The binder covers a patch of a peptidase inhibitor I78 family protein from Pseudooceanicola. This surface brings together a greasy helix near the N-terminus, a second helix with the loop that follows it, and a charged strand near the C-terminus. Every structure and binding outcome here comes from computation, with nothing measured.

Target: MKMTLGGALALMALAGCETTTTTVSQPADCGAAAMQVYLGQTFTQSMIPPGAEPVRVGGPTTAMTADFNPNRLTVLLDGEGKLEEAKCQ

Starting binder: SRYIRELMRRIAEAVREAMAQYEESGEIDDKVLKKILKLIEMVIKHMKQNGPLSESYRAFLIYVITALIADMKESGKDPKLIEAYEKARNDLEN

In silico complex, binder last:
Amino acid sequence: MKMTLGGALALMALAGCETTTTTVSQPADCGAAAMQVYLGQTFTQSMIPPGAEPVRVGGPTTAMTADFNPNRLTVLLDGEGKLEEAKCQ
Amino acid sequence: SRYIRELMRRIAEAVREAMAQYEESGEIDDKVLKKILKLIEMVIKHMKQNGPLSESYRAFLIYVITALIADMKESGKDPKLIEAYEKARNDLEN
């Protein structure tokens, strides 16, 4: 089983290794889908996928503008600092 | 809704369990794969009754299903389990 290309477990290899071309790590979704594996856990910076840029993080009282940027990883935390949703906006 | 947020948390927990098994041994236990599928099917049922998921949650579920299908095919898992995952993905895509 290779952690590579066959698409196997890209979730688990996200940190690892799509070096080829690399890329950029999150082609279509700014990193949000990979980050959602951490729903309900206390947020730490290590949860942000490599290559995600730009990123913003906020809790229930953080004012966030309504401007839309499909490349921006928006990390929404609950009142205890736990991941509630990650999305591209 | 609060119900969907709880199901998504449970799905994420089960996915982390699968990731841990994969990292440790290279294999994911069928029990974990079936748990993830059942939770996803509960989300799909709710979606069909109450309206669409948020796009971020829907995209995550499709992403998870796609990765797990690829792994199950590479590992030679039961075709019926793979087929049920493919159906779940189709339901989320349509």

Substitutions are always in the binder, and each variant is compared with its parent, the leading design at that point.

## Lysine at 16

What does p.Arg16Lys do? Predicted binding is weaker, so the parent stays. In helix 1, Arg16 hydrogen-bonds to the backbone of target Val37 and Leu39 and rests against Val37 and Gln41. Lysine only grazes this region. It keeps the charge, but probably lacks the reach and spread of hydrogen-bond donors that arginine offers.

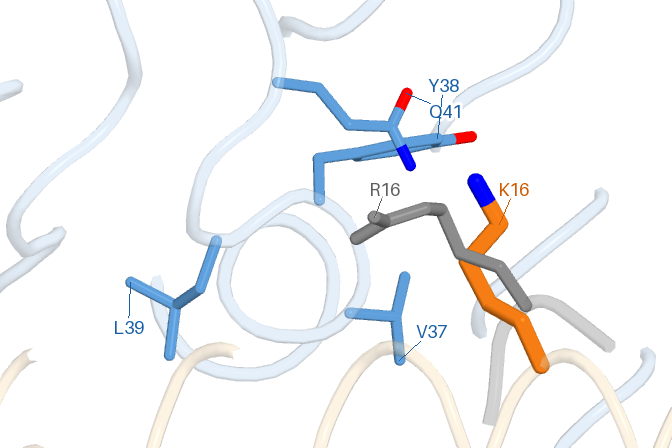
p.Arg16Lys beside target Val37, Leu39 and Gln41, with the old side chain gray, the new one orange and target residues blue. Throughout, dashed lines are the polar contacts of just the one model drawn; a bond that most other predictions lack is treated as absent in the text.

## Leucine at 19

How does p.Met19Leu fare? The predicted effect is neutral, and methionine is kept. Met19, in helix 1, touches target Met12 and Val37, whereas leucine meets target Leu9 and Ala13. One hydrophobic contact patch seems to stand in for another.

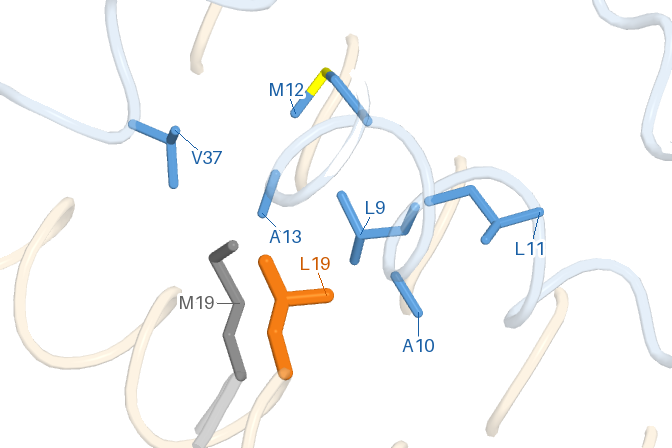
p.Met19Leu among target Leu9, Met12, Ala13 and Val37.

## Glutamine at 16

What follows from p.Arg16Gln? Predicted binding is much weaker, and the variant is dropped. No reliable complex emerges. Shorter and uncharged, glutamine presumably cannot reproduce arginine's bonds to the backbone of target Val37 and Leu39.

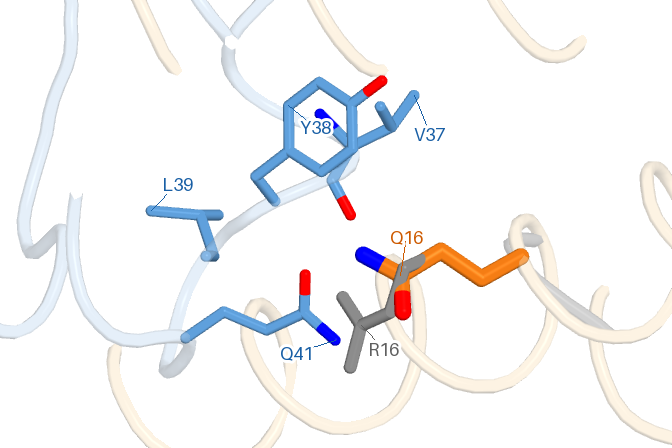
p.Arg16Gln overlaid on the parent's pose, near target Val37, Leu39 and Gln41.

## Leucine at 93

What comes of p.Glu93Leu? Predicted binding is stronger, making this the new parent. Neither side chain at this helix 4 position holds a steady contact with the target, but the binder shifts. Its Ser56 gains target Ala32, while its Arg5, Met8 and Ser54 lose contact with target Glu84, Leu39 and Glu85, respectively. These changes do not readily explain the gain.

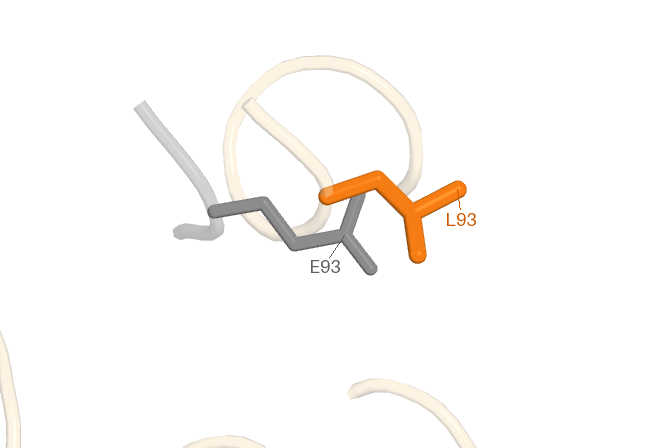
p.Glu93Leu, with no target residue close enough to draw.

## Phenylalanine at 22

Does p.Tyr22Phe change anything? Predicted binding holds level, and the parent stands. The pose moves, yet either ring in helix 1 leans against target Leu5, suggesting that this contact has no need of the hydroxyl.

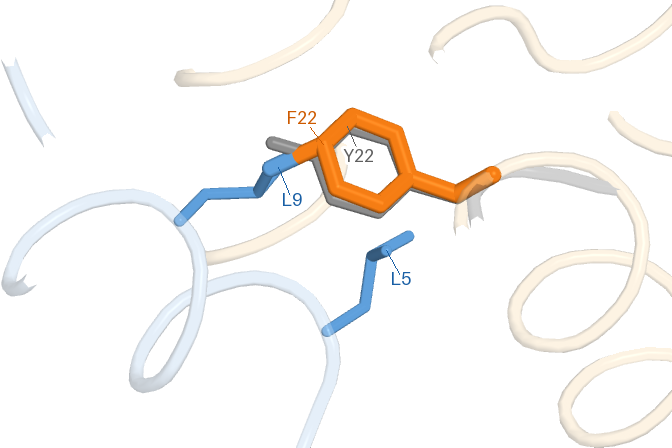
p.Tyr22Phe near target Leu5 and Leu9, with the old binder overlaid on the new pose.

## Positions 22, 54, 59 and 63

What happens when p.Tyr22Phe, p.Ser54Glu, p.Ala59Gln and p.Tyr63Ala come together? The predicted effect is positive, and all four carry forward. Phe22 keeps target Leu5, loop position 54 still has no lasting contact, and Gln59 brushes target Asp29 as well as Ala33.

The largest change is in helix 3. Tyr63 hydrogen-bonds to the backbone of target Ala8, Leu9 and Ala10 and presses against Ala8, Leu9 and Met12, while alanine simply touches target Ala13. Less bulk may let the helices settle together, but no single substitution can be credited.

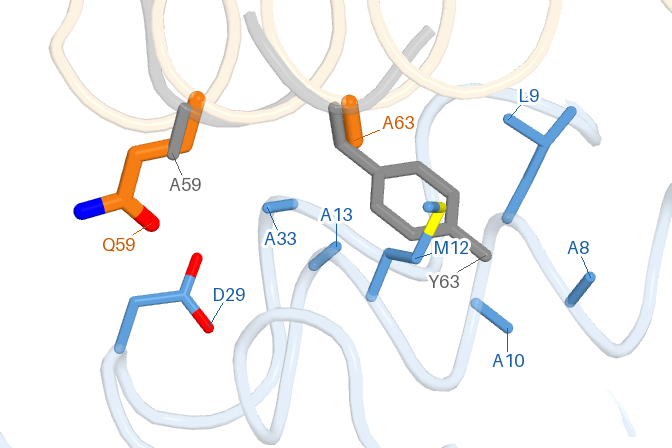
p.Tyr63Ala and p.Ala59Gln with target Ala8, Leu9, Met12, Ala13, Asp29 and Ala33.

## Positions 9, 59, 60 and 67

How do p.Arg9Leu, p.Gln59Asn, p.Phe60Tyr and p.Ala67Leu fare together? Predicted binding is far weaker, so none is kept. The variant has no dependable pose. In the parent, Arg9 lies against target Leu39 and Gly40, Gln59 skims Asp29 and Ala33, Phe60 covers Gln36 and Val37, and Ala67 meets Leu9. Added bulk at 60 or 67 could crowd the interface, though the cause is not isolated.

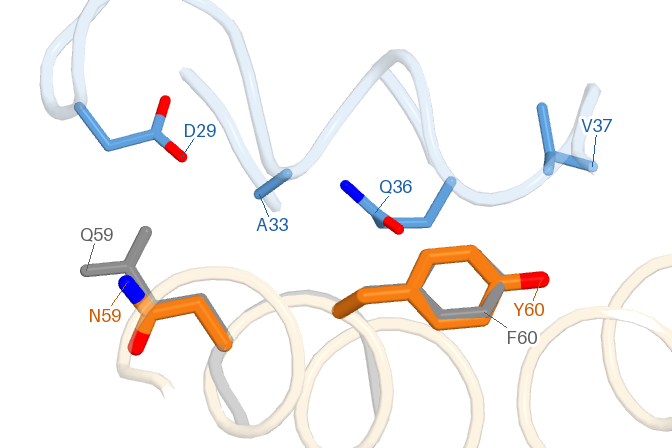
p.Phe60Tyr and p.Gln59Asn overlaid on the parent's pose, by target Asp29, Ala33, Gln36 and Val37.

## Positions 19 and 60

What about p.Met19Glu with p.Phe60Leu? The predicted effect is strongly negative, and the parent remains. Met19 now sits against target Leu5 and Gly6, and Phe60 against target Gln36 and Val37, but the variant cannot be placed with confidence. A charge on a greasy surface or the loss of a broad ring could each be responsible.

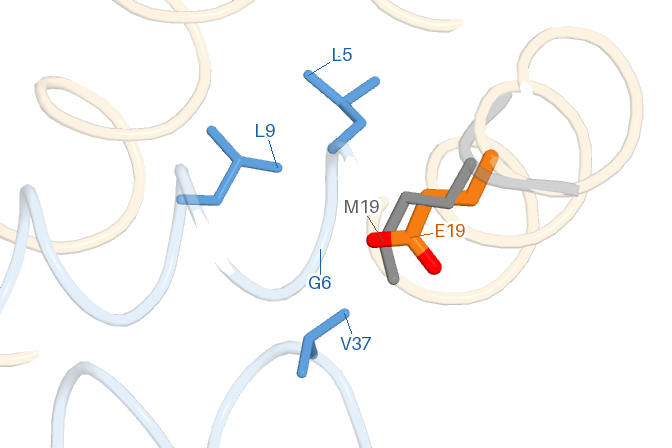
p.Met19Glu overlaid on the parent's pose, near target Leu5, Gly6, Leu9 and Val37.

## Arginine at 47

What does p.Met47Arg bring? Predicted binding is essentially unchanged, and it is not adopted. This helix 2 position has no steady target contact with either residue. Binder Ala63 picks up target Met12, to no evident benefit.

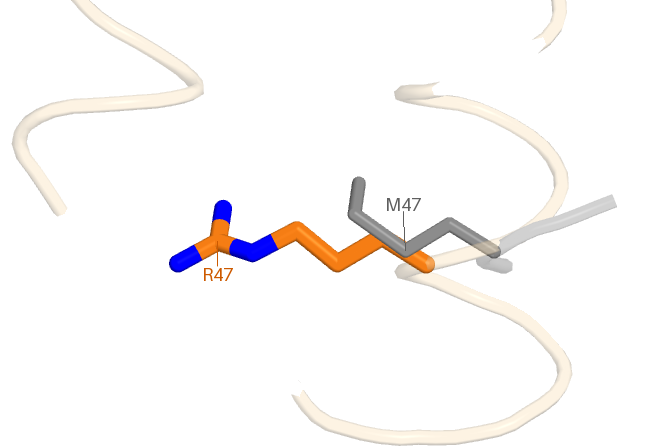
p.Met47Arg, with no target residue within drawing range.

## Positions 5, 9, 16 and 22

What results from p.Arg5Ile, p.Arg9Lys, p.Arg16Phe and p.Phe22Asn? Predicted binding becomes much weaker, and the set is discarded. No credible complex forms in the model. The parent uses Arg5 for a salt bridge to target Glu85, Arg9 for Leu39 and Gly40, Arg16 for backbone bonds, and Phe22 for Leu5. Losing Arg16 fits the earlier results, but much of the helix 1 face changes with it.

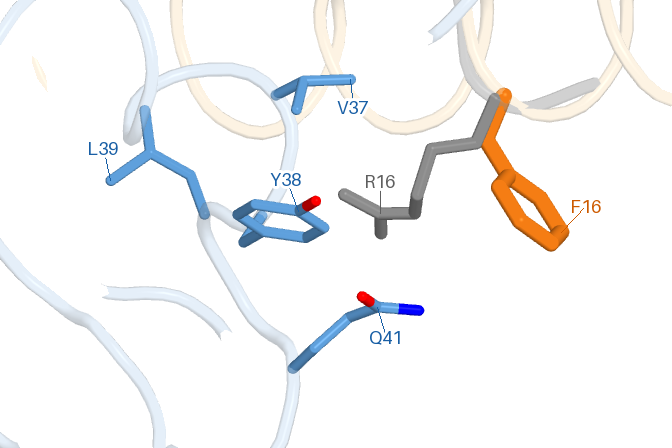
p.Arg16Phe overlaid on the parent's pose, beside target Val37, Leu39 and Gln41.

## Positions 6 and 71

How does p.Glu6Arg with p.Asp71Tyr compare? The predicted effect is negligible, leaving the parent in place. Neither position, in helices 1 and 3, steadily touches the target before or after. The pose shifts, and binder Met19, Phe22 and Ala67 lose target Gly6, Leu5 and Leu9, respectively. Those particular contacts appear dispensable in the shifted pose.

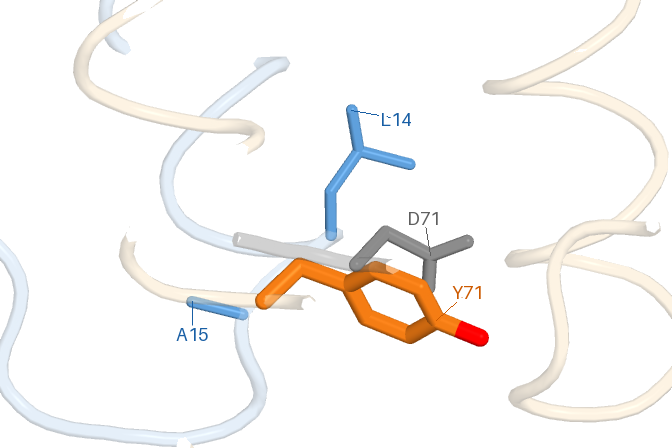
p.Asp71Tyr near target Leu14 and Ala15.

## Positions 5, 9, 16 and 68

Where do p.Arg5Asn, p.Arg9Tyr, p.Arg16Lys and p.Leu68Glu lead? To far weaker predicted binding, so the parent is retained. The variant's placement is unresolved. It gives up the arginines facing target Glu85 and the Val37 to Gly40 stretch, and puts a charge where Leu68 grazes target Leu5. Lysine at 16 is already unfavorable alone, while the share of the others is unknown.

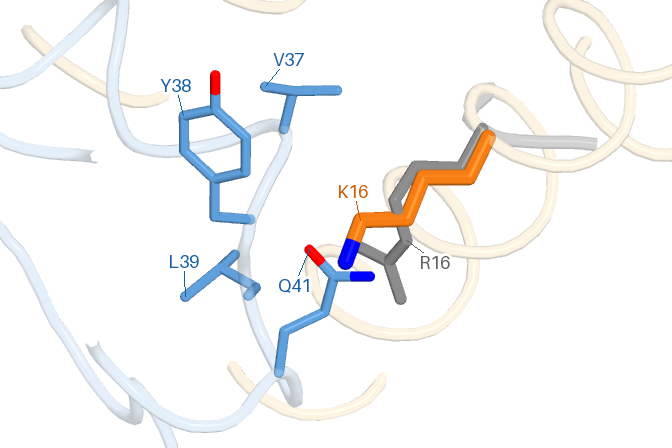
p.Arg16Lys overlaid on the parent's pose, with target Val37, Tyr38, Leu39 and Gln41.

## Asparagine at 67

What is the effect of p.Ala67Asn? The predicted effect is sharply negative, and alanine stays. Ala67, in helix 3, nestles against target Leu9, and with asparagine no trustworthy pose is found. A larger, polar amide probably suits this close hydrophobic spot poorly, and asparagine also favors helices less than alanine does.

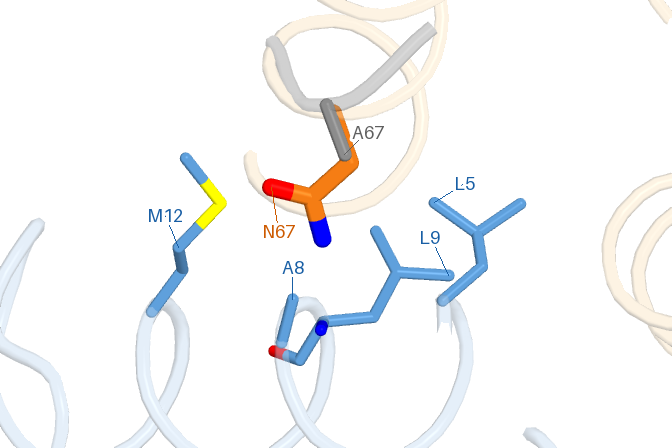
p.Ala67Asn overlaid on the parent's pose, among target Leu5, Ala8, Leu9 and Met12.

## Positions 12 and 56

What do p.Ala12Trp and p.Ser56Leu do as a pair? Predicted binding turns much weaker, and neither is kept. The model gives no convincing arrangement. In the parent, Ala12 of helix 1 touches target Val37, while Ser56 of helix 3 meets target Ala32 and hydrogen-bonds to the backbone of Ala86. Tryptophan may be too large, and leucine's side chain cannot hydrogen-bond, but their effects cannot be separated.

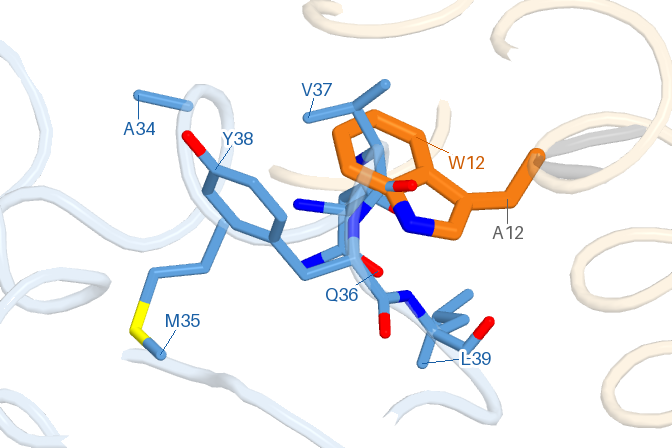
p.Ala12Trp overlaid on the parent's pose, by target Gln36, Val37, Tyr38 and Leu39.

## Positions 47 and 91

How does p.Met47Arg fare alongside p.Asp91Glu? Predicted binding stays about the same, and the parent continues. These positions in helices 2 and 4 make no lasting target contact in either design, which fits the result.

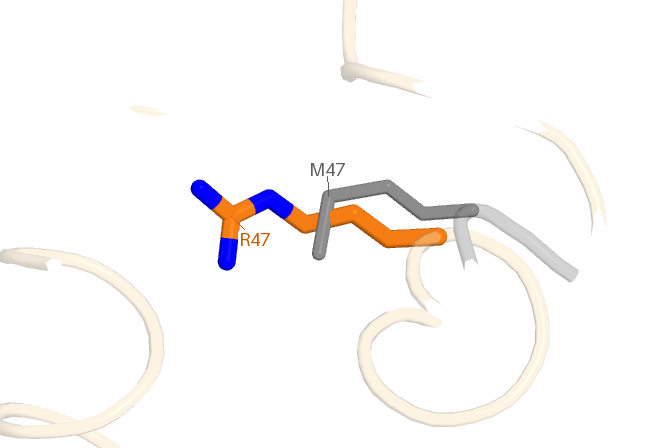
p.Met47Arg, with no target residue near enough to show.

## Positions 56 and 90

What follows from p.Ser56Gln with p.Asn90Gln? Predicted binding is stronger, and this variant becomes the parent. Gln56 gives up serine's bond to the backbone of target Ala86, but keeps Ala32 and extends to Gln36 and Lys87. Its longer, neutral side chain seems suited to spanning the target's helix and strand. Position 90 has no steady contact either way, though a contribution from it is not excluded.

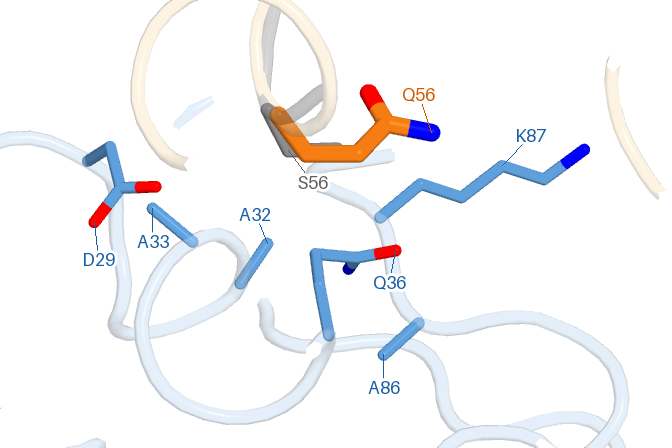
p.Ser56Gln with target Ala32, Gln36, Ala86 and Lys87.

## Positions 56 and 71

What happens with p.Gln56Ser and p.Asp71Tyr? The predicted effect is negative, so the parent holds. The pose shifts, and serine regains the bond to target Ala86 but loses Gln36 and Lys87. Position 71 still makes no steady contact, and its tyrosine was tolerated in an earlier pair. This points to the value of Gln56 without proving it.

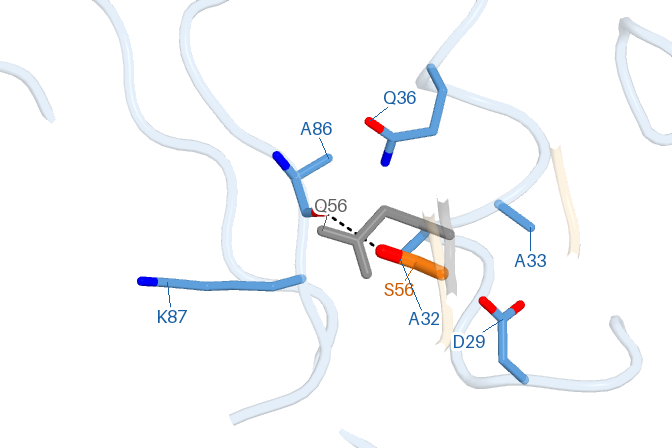
p.Gln56Ser near target Ala32, Gln36, Ala86 and Lys87.

## Arginine at 56

What does p.Gln56Arg do? Predicted binding is far weaker, and glutamine stays. Arginine keeps target Ala32, Gln36 and Lys87, adding a salt bridge to Glu85 and a backbone bond to Ala86. Binder Arg16 also gains a hydrogen bond to target Gln41. The contacts do not explain the loss, a reminder that a richer-looking interface need not be predicted to bind better.

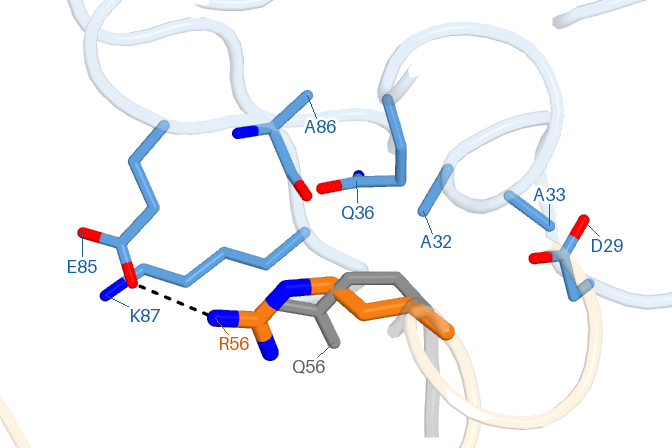
p.Gln56Arg among target Ala32, Gln36, Glu85, Ala86 and Lys87.

## What the predictions favor

The best design carries p.Tyr22Phe, p.Ser54Glu, p.Ser56Gln, p.Ala59Gln, p.Tyr63Ala, p.Asn90Gln and p.Glu93Leu. Its predicted binding is far stronger than the starting binder's, and its interface is modelled with confidence.

Final binder: SRYIRELMRRIAEAVREAMAQFEESGEIDDKVLKKILKLIEMVIKHMKQNGPLEEQYRQFLIAVITALIADMKESGKDPKLIEAYEKARQDLLN

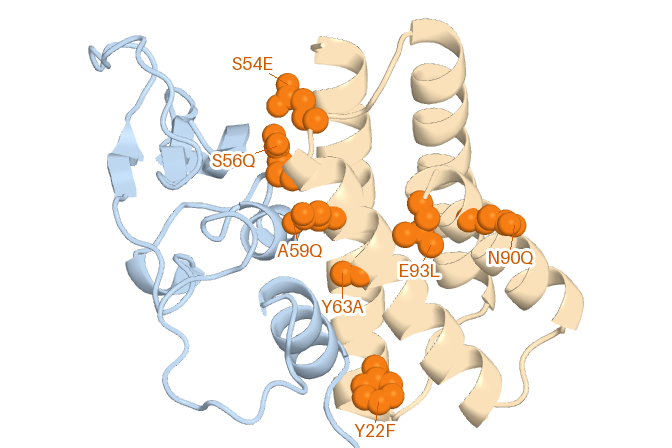
The whole final complex, with the target pale blue, the binder pale orange and side chains that differ from the start as orange spheres.

The predictions favor arginine at binder position 16, bonding to the backbone of target Val37 and Leu39, and neutral glutamine at 56, spanning target Ala32, Gln36 and Lys87. Binder Arg5 pairs with target Glu85, Arg9 lies along Leu39 and Gly40, Ala12 fits against Val37, Tyr57 meets Gln36, and Phe60 covers Gln36 and Val37. Support for these is less direct, since none is changed alone.

Against the target's N-terminal helix, the predictions favor mostly nonpolar side chains: methionine or leucine at 19, an aromatic ring at 22 and alanine at 67, with binder Val64, Thr66 and Leu68 completing the surface. They argue against lysine or glutamine at 16, arginine at 56 and asparagine at 67, and more tentatively against bulk at 12 or a negative charge at 19.